Biochemist: The target is a GCN5-related N-acetyltransferase from Exiguobacterium: MELKRADQKIEAYQEGQAVGEITYSDTKGGKWIIDHTYVDPNHRNQQIGEQLVKAIVEWAREEQVKLLPLCPFAKKEFEQTPDYADVSA

The starting antibody Fv, numbered sequentially along each chain, is: VH: QVQLVESGGGVVQPGRSLRLSCAASGFTFSNYRMHWVRQAPGKGLEWVALIRLIGSVKYYADSVKGRFTISRDNSKNTVYLQVNTLRAEDTALYYCAREDFPSDSFYPVAFLYWGQGTLVTVSS VL: QSVLTQPPSVSAAPGQMVTISCSGSSSNNGGYAISWYQHLPGTAPKLLIYDSNKRPSGIPDRFSGSKSGTSVTLGITGLQTGDEADYYCGTYQMNNYEVVFGGGTKLTVL

Backbone model:
């Protein structure tokens, strides 16, 4: 599986096929609001959503920004993953 | 008691413009993506536009790209659709819809709440 | 341009059942998370099914969704005259950042 950063999003690809995405809204004040997490229904149960959240957390660390996980999937993932606290807004 | 109330429709000549509004209440407006969906007489539903939470990221159907502008004012709990250079095929009932997040789901694209619509008639 | 294909019409008698199909023509546009809407003229559309097979609160279980491969089906059992409406499937398309609706299916209860 390949993860690609794009403008305000990370896309997940499997064998060249787009299988998921996570998007954020940039407040321009050092905070990104995670507002959408999507995984293609035919590719569920492969931890793609969890990998997308992990990837946006790693990106936020590199950019020295905080994340507000507003979408329900990302919010639950942050609640269950103490290691994300350093980027939690 | 989520409510969405559209306004600003009317009868206009081709080439003219209107500004449609959708006033929202009963929820934290700034936490939701907002959409416009229209239905021409005798036709099906057509998605028109999407605006994300901050208002800087917007998407449009090809049929309206370059002519319509979606915007929002989170301090007024209102989403707008500026409809310019109107054509006869833009005649439709325009609905405002809230993009909902099913609980713990990957699929935020379901429209549980809609307004009643505002009618735009483009007539020469 | 994405297309969700629905039959233009279906009909059955009160008490019977119908199915309405919705199928996508594009393989990679995220076309399998289908929502279903009931649309009575003069009212707002009403969400019946999301994520292909889930019902929001307040929708009776005689409305159901299922999927098989690239096709998704709305099932309606125990048909009532009040079920006469247009029915639309819809889906989010990830690559195009847009929502697409099917052409609609008119249900007649005879």
């Amino acid at each position: 599986m390949e993860l690609k950063r794009a403008d305000q999003k990370i896309e997940a690809y499997q064998e060249g096929q787009a299988v998921g995405e996570i998007t954020y809204s940039d407040t321009k004040g050092g905070k990104w609001i995670i507002d959408h997490t999507y995984v293609d229904p035919n590719h569920r149960n492969q931890q793609i959503g969890e990998q997308l959240v992990k990837a946006i957390v790693e990106w936020a660390r590199e950019e020295q920004v905080k994340l507000l996980p507003l979408c329900p999937f990302a919010k639950k993932e942050f609640e269950q993953t103490p290691d994300y606290a350093d980027v939690s807004a | 008691q989520v409510q969405l109330v559209e306004s600003g429709g009317g009868v206009v000549q081709p080439g003219r413009s209107l500004r449609l509004s959708c006033a929202a209440s009963g929820f934290t407006f700034s936490n939701y993506r907002m959409h416009w969906v229209r239905q021409a007489p005798g036709k099906g539903l057509e998605w028109v536009a999407l605006i994300r939470l901050i208002g800087s990221v917007k998407y449009y159907a090809d049929s309206v790209k370059g002519r319509f502008t979606i915007s929002r004012d989170n301090s007024k709990n209102t989403v707008y659709l500026q409809v310019n250079t109107l054509r006869a095929e833009d005649t439709a009932l325009y609905y405002c819809a809230r993009e909902d997040f099913p609980s713990d789901s990957f699929y935020p694209v379901a429209f549980l709440y809609w307004g009643q619509g505002t009618l735009v008639t483009v007539s020469s | 341009q994405s297309v969700l294909t629905q039959p233009p019409s279906v009909s059955a008698a009160p008490g019977q059942m119908v199915t309405i199909s919705c199928s996508g023509s594009s393989s990679n546009n995220g076309g399998y998370a289908i929502s279903w809407y009931q649309h009575l003229p003069g009212t707002a559309p009403k969400l019946l099914i999301y994520d292909s097979n889930k019902r929001p609160s307040g929708i009776p279980d005689r409305f159901s969704g299922s999927k098989s491969g690239t096709s998704v089906t709305l099932g309606i059992t125990g048909l009532q005259t009040g079920d006469e409406a247009d029915y639309y499937c819809g889906t989010y398309q990830m690559n195009n950042y847009e929502v697409v609706f099917g052409g609609g299916t008119k249900l007649t209860v005879l």

Structural biologist: All structures and outcomes here are computed rather than measured, with each effect drawn from comparing predicted interfaces.

Biochemist: Could VH R52N + VL E98A cost the binder some of its grip on the target?

Structural biologist: No, the predicted grip tightens, making this the current lead. In CDR-H2, Arg52 lies against target Thr23, whereas the shorter Asn52 hydrogen-bonds to target Ser25. Neighbouring VH Leu53 gains a backbone hydrogen bond to Ser25, and VH Ile54 reaches target Asp26. The loop seems to fit this strand better. VL position 98 makes no lasting contact either way, though its contribution cannot be separated.

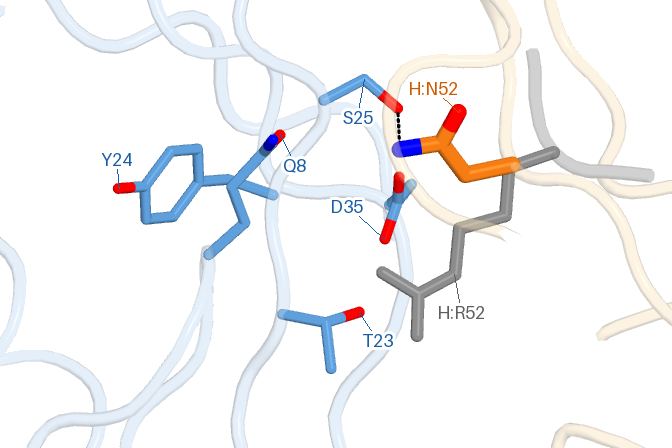
VH R52N near target Thr23 and Ser25, with the old side chain gray, the new one orange and the target's residues blue. Throughout, dashed lines are the polar contacts of just the one model drawn; a bond that most other predictions lack is treated as absent in the text.

Biochemist: What does VH N31E + VH S103D do to binding?

Structural biologist: Nothing, by the prediction, so the current lead stays. Glu31 in CDR-H1 rests on target Leu70 as asparagine does, and position 103 in CDR-H3 only grazes target Pro72 either way. Neither new charge finds a partner.

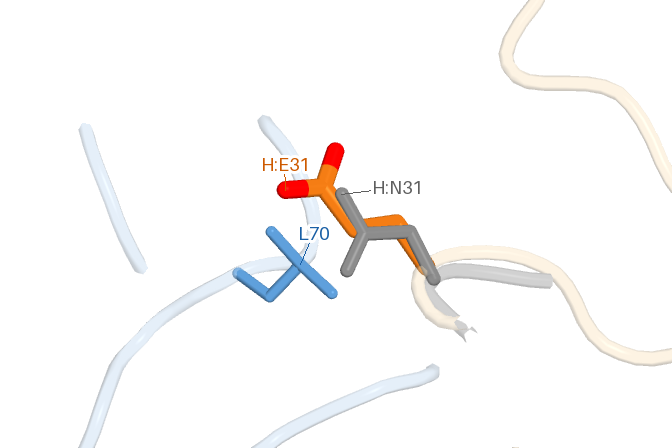
VH N31E beside target Leu70.

Biochemist: If we make VH F101V + VL G31N, do we lose affinity?

Structural biologist: No, predicted affinity holds about level, and neither replacement is kept. In CDR-H3, Phe101 covers target Cys71 and Pro72, while the smaller valine keeps only Pro72. In CDR-L1, Asn31 hydrogen-bonds to target Asn42, which glycine just brushes. The changes may offset each other, or both may matter little.

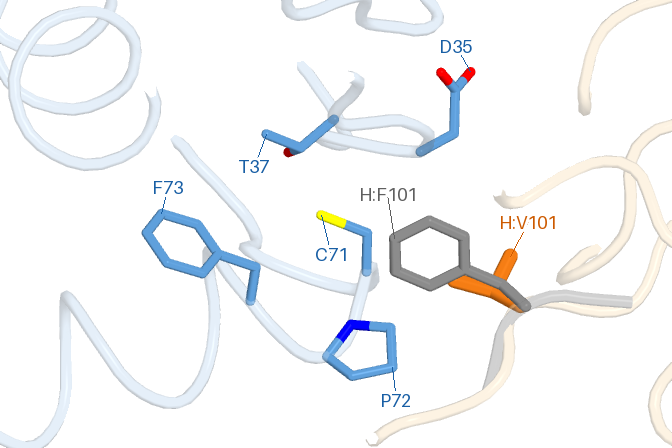
VH F101V near target Cys71 and Pro72.

Biochemist: Could VL M94S + VL Y97R loosen the grip?

Structural biologist: Yes, the modelled grip loosens greatly, and both are dropped. In CDR-L3, Met94 spreads across target Ala18, Gly20, Glu21 and Tyr38, but serine reaches only Glu21 and Tyr38. Tyr97 lies along target Lys9 and hydrogen-bonds to it, whereas arginine makes no stable contact, perhaps repelled by the lysine. Either loss could be responsible.

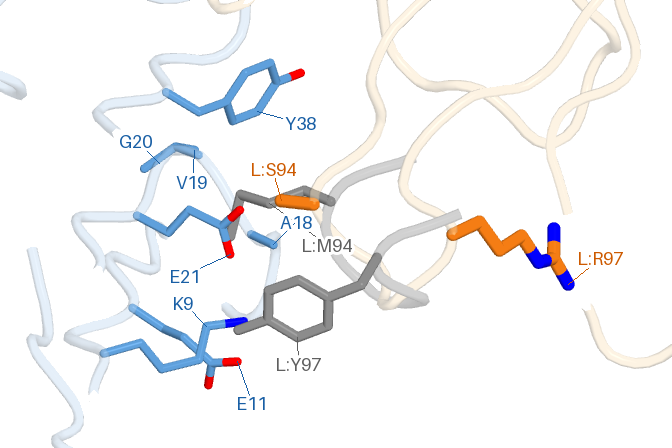
VL M94S + VL Y97R near target Lys9, Ala18, Gly20, Glu21 and Tyr38.

Biochemist: Describe the binding consequence of VH S103D + VH F106P.

Structural biologist: Improvement, as predicted, and this becomes the current lead. Pro106 keeps phenylalanine's contacts with target Thr37, Val39 and Phe73, and adds a backbone-to-backbone hydrogen bond with Val39. Proline may hold CDR-H3 in a shape suited to that strand. Asp103 still only skims target Pro72, while VH Asp104 now settles against it. S103D brings no gain in the earlier pairing, which points toward the proline without isolating it.

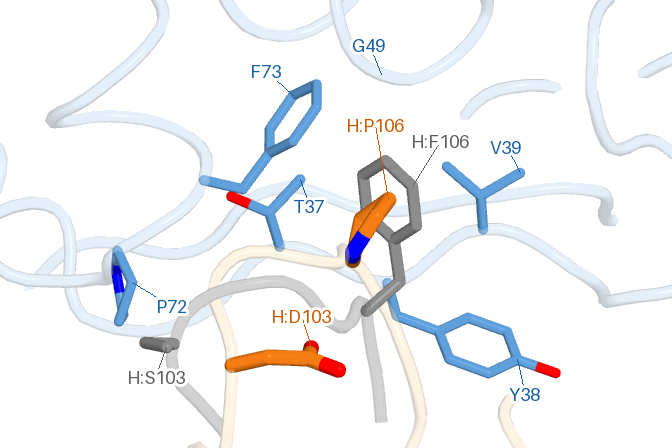
VH F106P + VH S103D near target Thr37, Val39, Pro72 and Phe73.

Biochemist: With VH L53F + VL Y32N, do we lose affinity?

Structural biologist: Yes, predicted affinity falls sharply, so the current lead stands. Leu53 nestles among target Ser25, Ile33 and Asp35. Phenylalanine reaches target Leu70 but loses Ser25, including the backbone hydrogen bond. The salt bridge from VH Asp104 to target Lys76 also disappears. VL position 32 stays marginal near target Pro41, so I suspect the bulky ring shifts the heavy-chain loops.

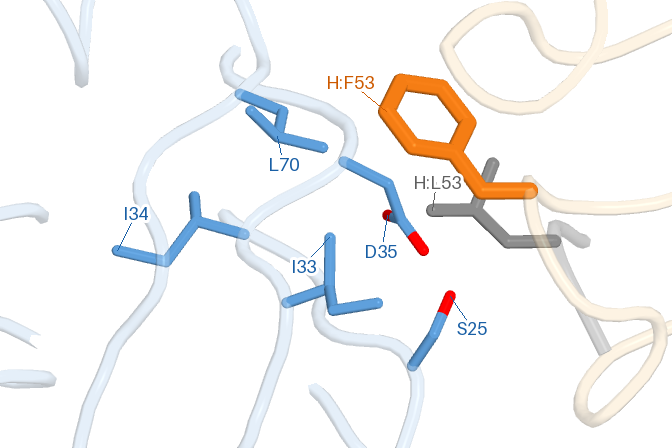
VH L53F among target Ser25, Ile33, Asp35 and Leu70.

Biochemist: Could VH E99Q + VL Y92F cost some grip?

Structural biologist: Yes, the computed grip loosens, and neither is kept. Glu99 in CDR-H3 hydrogen-bonds to target His36, which the neutral glutamine hardly reaches. In CDR-L3, Phe92 still meets target Tyr38, but without the hydroxyl it cannot hydrogen-bond to target Glu21. New bonds from VH Arg33 to target Thr23 and Asp35 apparently do not compensate.

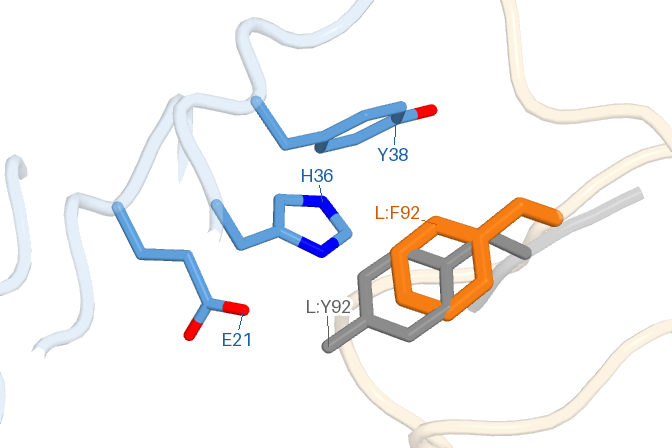
VL Y92F near target Glu21, His36 and Tyr38.

Biochemist: How does VH I54V + VH F101Y affect binding?

Structural biologist: Improvement, in the model, so this is now the current lead. Tyr101 retains the ring contact with target Pro72, and also leans on target His36 and hydrogen-bonds to it, which phenylalanine's side chain cannot do. Val54 gives up target Asp26 but keeps Ser25, against which VH Asn52 now also rests. The added bond is a plausible cause, though valine may share the credit.

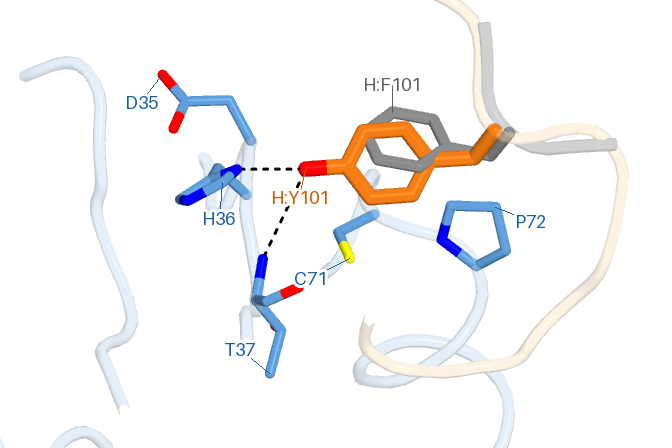
VH F101Y near target His36 and Pro72.

Biochemist: If we make VH V54F + VL Y92F, does affinity suffer?

Structural biologist: Yes, it is predicted to fall, and the current lead stays. Phe54 extends beyond target Ser25 to Thr27 and Ile33, but VH Asn52 loses its snug fit against Ser25. Phe92 keeps target His36 and Tyr38 and again forfeits the bond to Glu21. Both pairs containing Y92F decline, which suggests the hydroxyl matters.

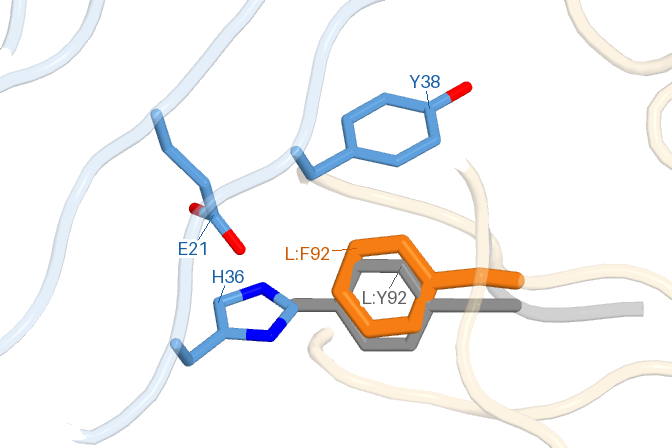
VL Y92F beside target Glu21, His36 and Tyr38.

Biochemist: Could VH P108D + VL S52N weaken the hold?

Structural biologist: No, the predicted hold stays about as before, and neither is carried forward. Pro108 in CDR-H3 has no persistent contact in the current lead, and aspartate merely grazes target Tyr38. Position 52 in CDR-L2 makes no lasting contact with either side chain.

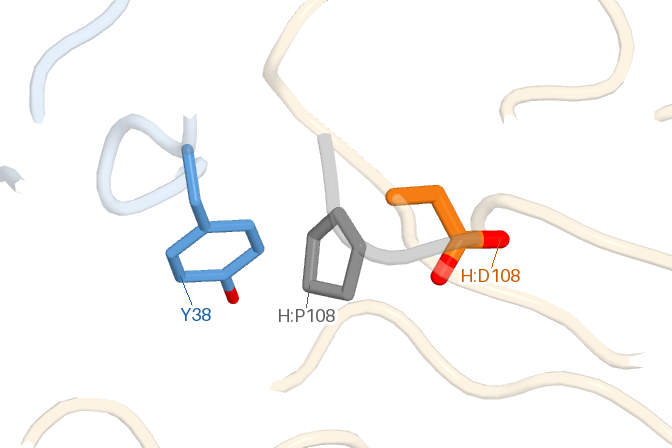
VH P108D near target Tyr38.

Biochemist: Give me a verdict on the binding effect of VL S52N + VL M94L.

Structural biologist: None, as far as the model shows, so the current lead remains. Leu94 keeps methionine's contacts with target Ala18, Gly20, Glu21 and Tyr38, trading Glu11 for Val19. Asn52 only just reaches target Arg44. Set beside the serine variant, this suggests that position 94 needs hydrophobic bulk more than methionine itself.

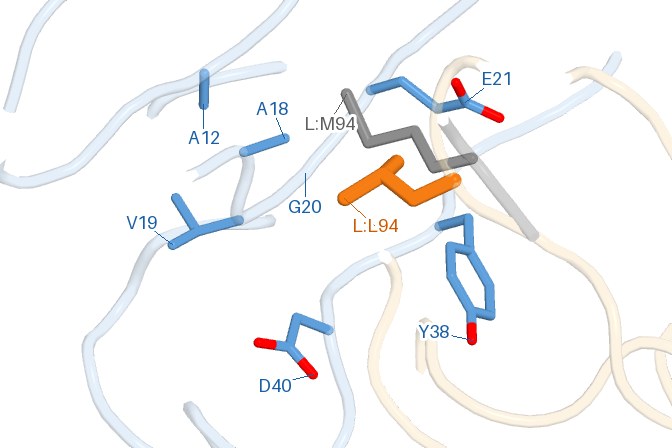
VL M94L against target Ala18, Val19, Gly20, Glu21 and Tyr38.

Biochemist: Do we lose affinity with VH N52K + VH Y101H?

Structural biologist: Yes, modelled affinity drops, and both are discarded. His101 preserves tyrosine's contacts with target His36 and Pro72. Lys52 gains a salt bridge to target Asp35 and a hydrogen bond to the Tyr24 backbone, but abandons Ser25. VH Leu53 also loses its bond to Ser25, and VH Ser56 its bond to target Gln8. As with the original arginine, a long, positive side chain seems to seat CDR-H2 less well, though histidine may contribute.

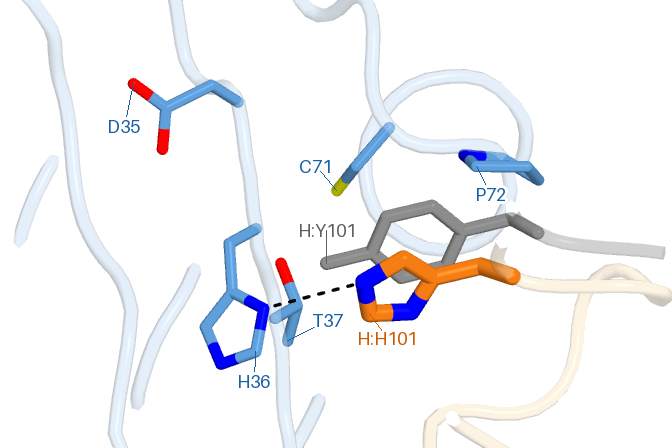
VH Y101H near target His36 and Pro72.

Biochemist: Could VL G30F + VL Y32S cost the binder some grip?

Structural biologist: No, the predicted grip is about the same, and neither is adopted. Before and after, these CDR-L1 positions only brush target Asn42 and Pro41 respectively, so side-chain size probably matters little at this rim.

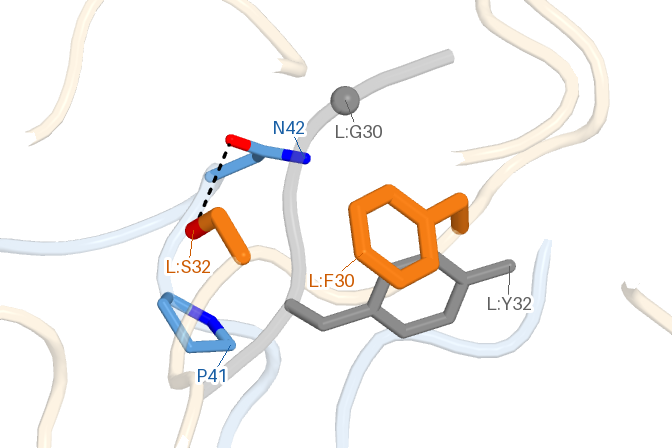
VL Y32S + VL G30F near target Pro41 and Asn42.

Biochemist: What is the binding consequence of VH Y107G + VL G30I?

Structural biologist: None is predicted, leaving the current lead in place. Tyr107 in CDR-H3 lies against target Arg44, while glycine makes only glancing contacts. Ile30 finds target Gln17. Either the ring is dispensable or the isoleucine makes up for it.

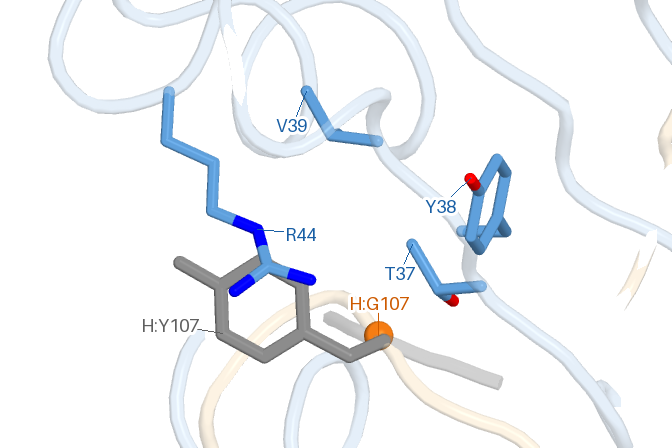
VH Y107G near target Thr37, Tyr38 and Arg44.

Biochemist: If we make VH S105N + VL S27G, do we lose affinity?

Structural biologist: No, computed affinity is roughly unchanged, and we keep the current lead. Position 105 in CDR-H3 skims target Phe73 as serine or asparagine, and position 27 in CDR-L1 engages nothing consistently.

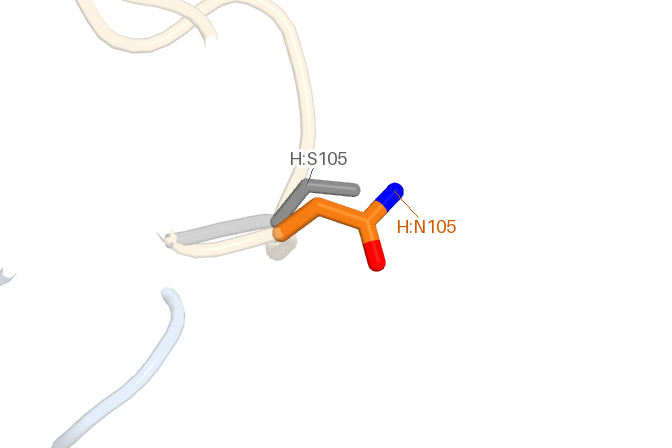
VH S105N, with no target residue close enough to be drawn.

Biochemist: Could VH R33G + VL Y32F loosen the grip?

Structural biologist: Yes, the predicted grip loosens greatly, and both are rejected. Arg33 in CDR-H1 lies across target Asp35 and His36, hydrogen-bonding to the latter. Glycine loses all of this, and VH Tyr101's bond to His36 goes too. VL position 32 stays at the fringe near target Pro41 and tolerates serine in another pairing, so the missing arginine is the likelier cause.

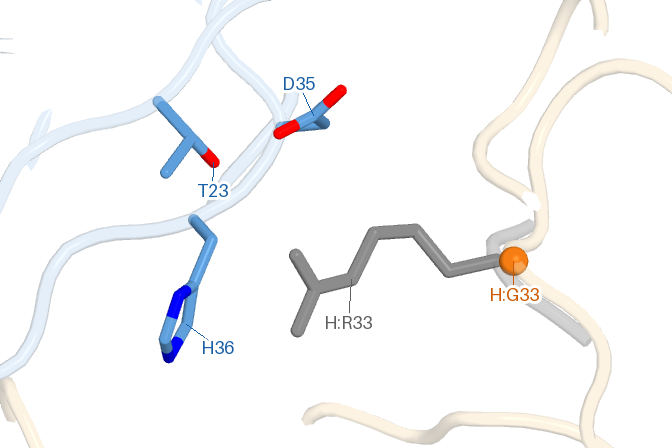
VH R33G near target Thr23, Asp35 and His36.

Biochemist: Which design comes out best overall?

Structural biologist: The lead from round eight, combining VH R52N + I54V + F101Y + S103D + F106P with VL E98A. It is predicted to bind far better than the start, with a confidently modelled interface. Its sequence is: VH: QVQLVESGGGVVQPGRSLRLSCAASGFTFSNYRMHWVRQAPGKGLEWVALINLVGSVKYYADSVKGRFTISRDNSKNTVYLQVNTLRAEDTALYYCAREDYPDDSPYPVAFLYWGQGTLVTVSS VL: QSVLTQPPSVSAAPGQMVTISCSGSSSNNGGYAISWYQHLPGTAPKLLIYDSNKRPSGIPDRFSGSKSGTSVTLGITGLQTGDEADYYCGTYQMNNYAVVFGGGTKLTVL

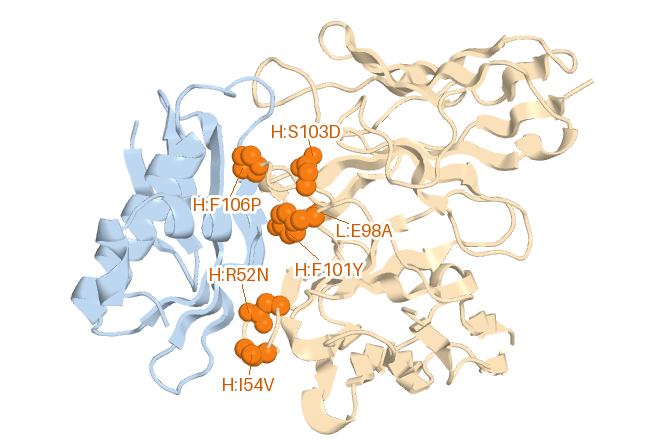
The whole final complex, with the target pale blue, the binder pale orange and the side chains that differ from the start as orange spheres.

Biochemist: So what does this target want from a binder?

Structural biologist: The predictions favor a close fit along its strands, though paired replacements make each assignment an inference. Target Asp35 and His36 suit arginine at VH 33, with His36 also taking hydrogen bonds from glutamate at VH 99 and tyrosine at VH 101. Target Ser25 suits compact side chains in CDR-H2: Asn52, Leu53 and Val54. Proline at VH 106 allows backbone pairing with target Val39, and VH Asp104 complements target Lys76.

In VL, they favor Tyr92 with its hydroxyl on target Glu21, methionine or leucine at 94 over target Ala18 and Gly20, and Tyr97 beside target Lys9. Rim positions such as VH 105 and 108 or VL 30 and 52 appear tolerant but offer little.

They disfavor long, positive side chains at VH 52, aromatic rings at VH 53 or 54, serine at VL 94 together with arginine at VL 97, and stripping away the groups that bond to target His36 and Glu21.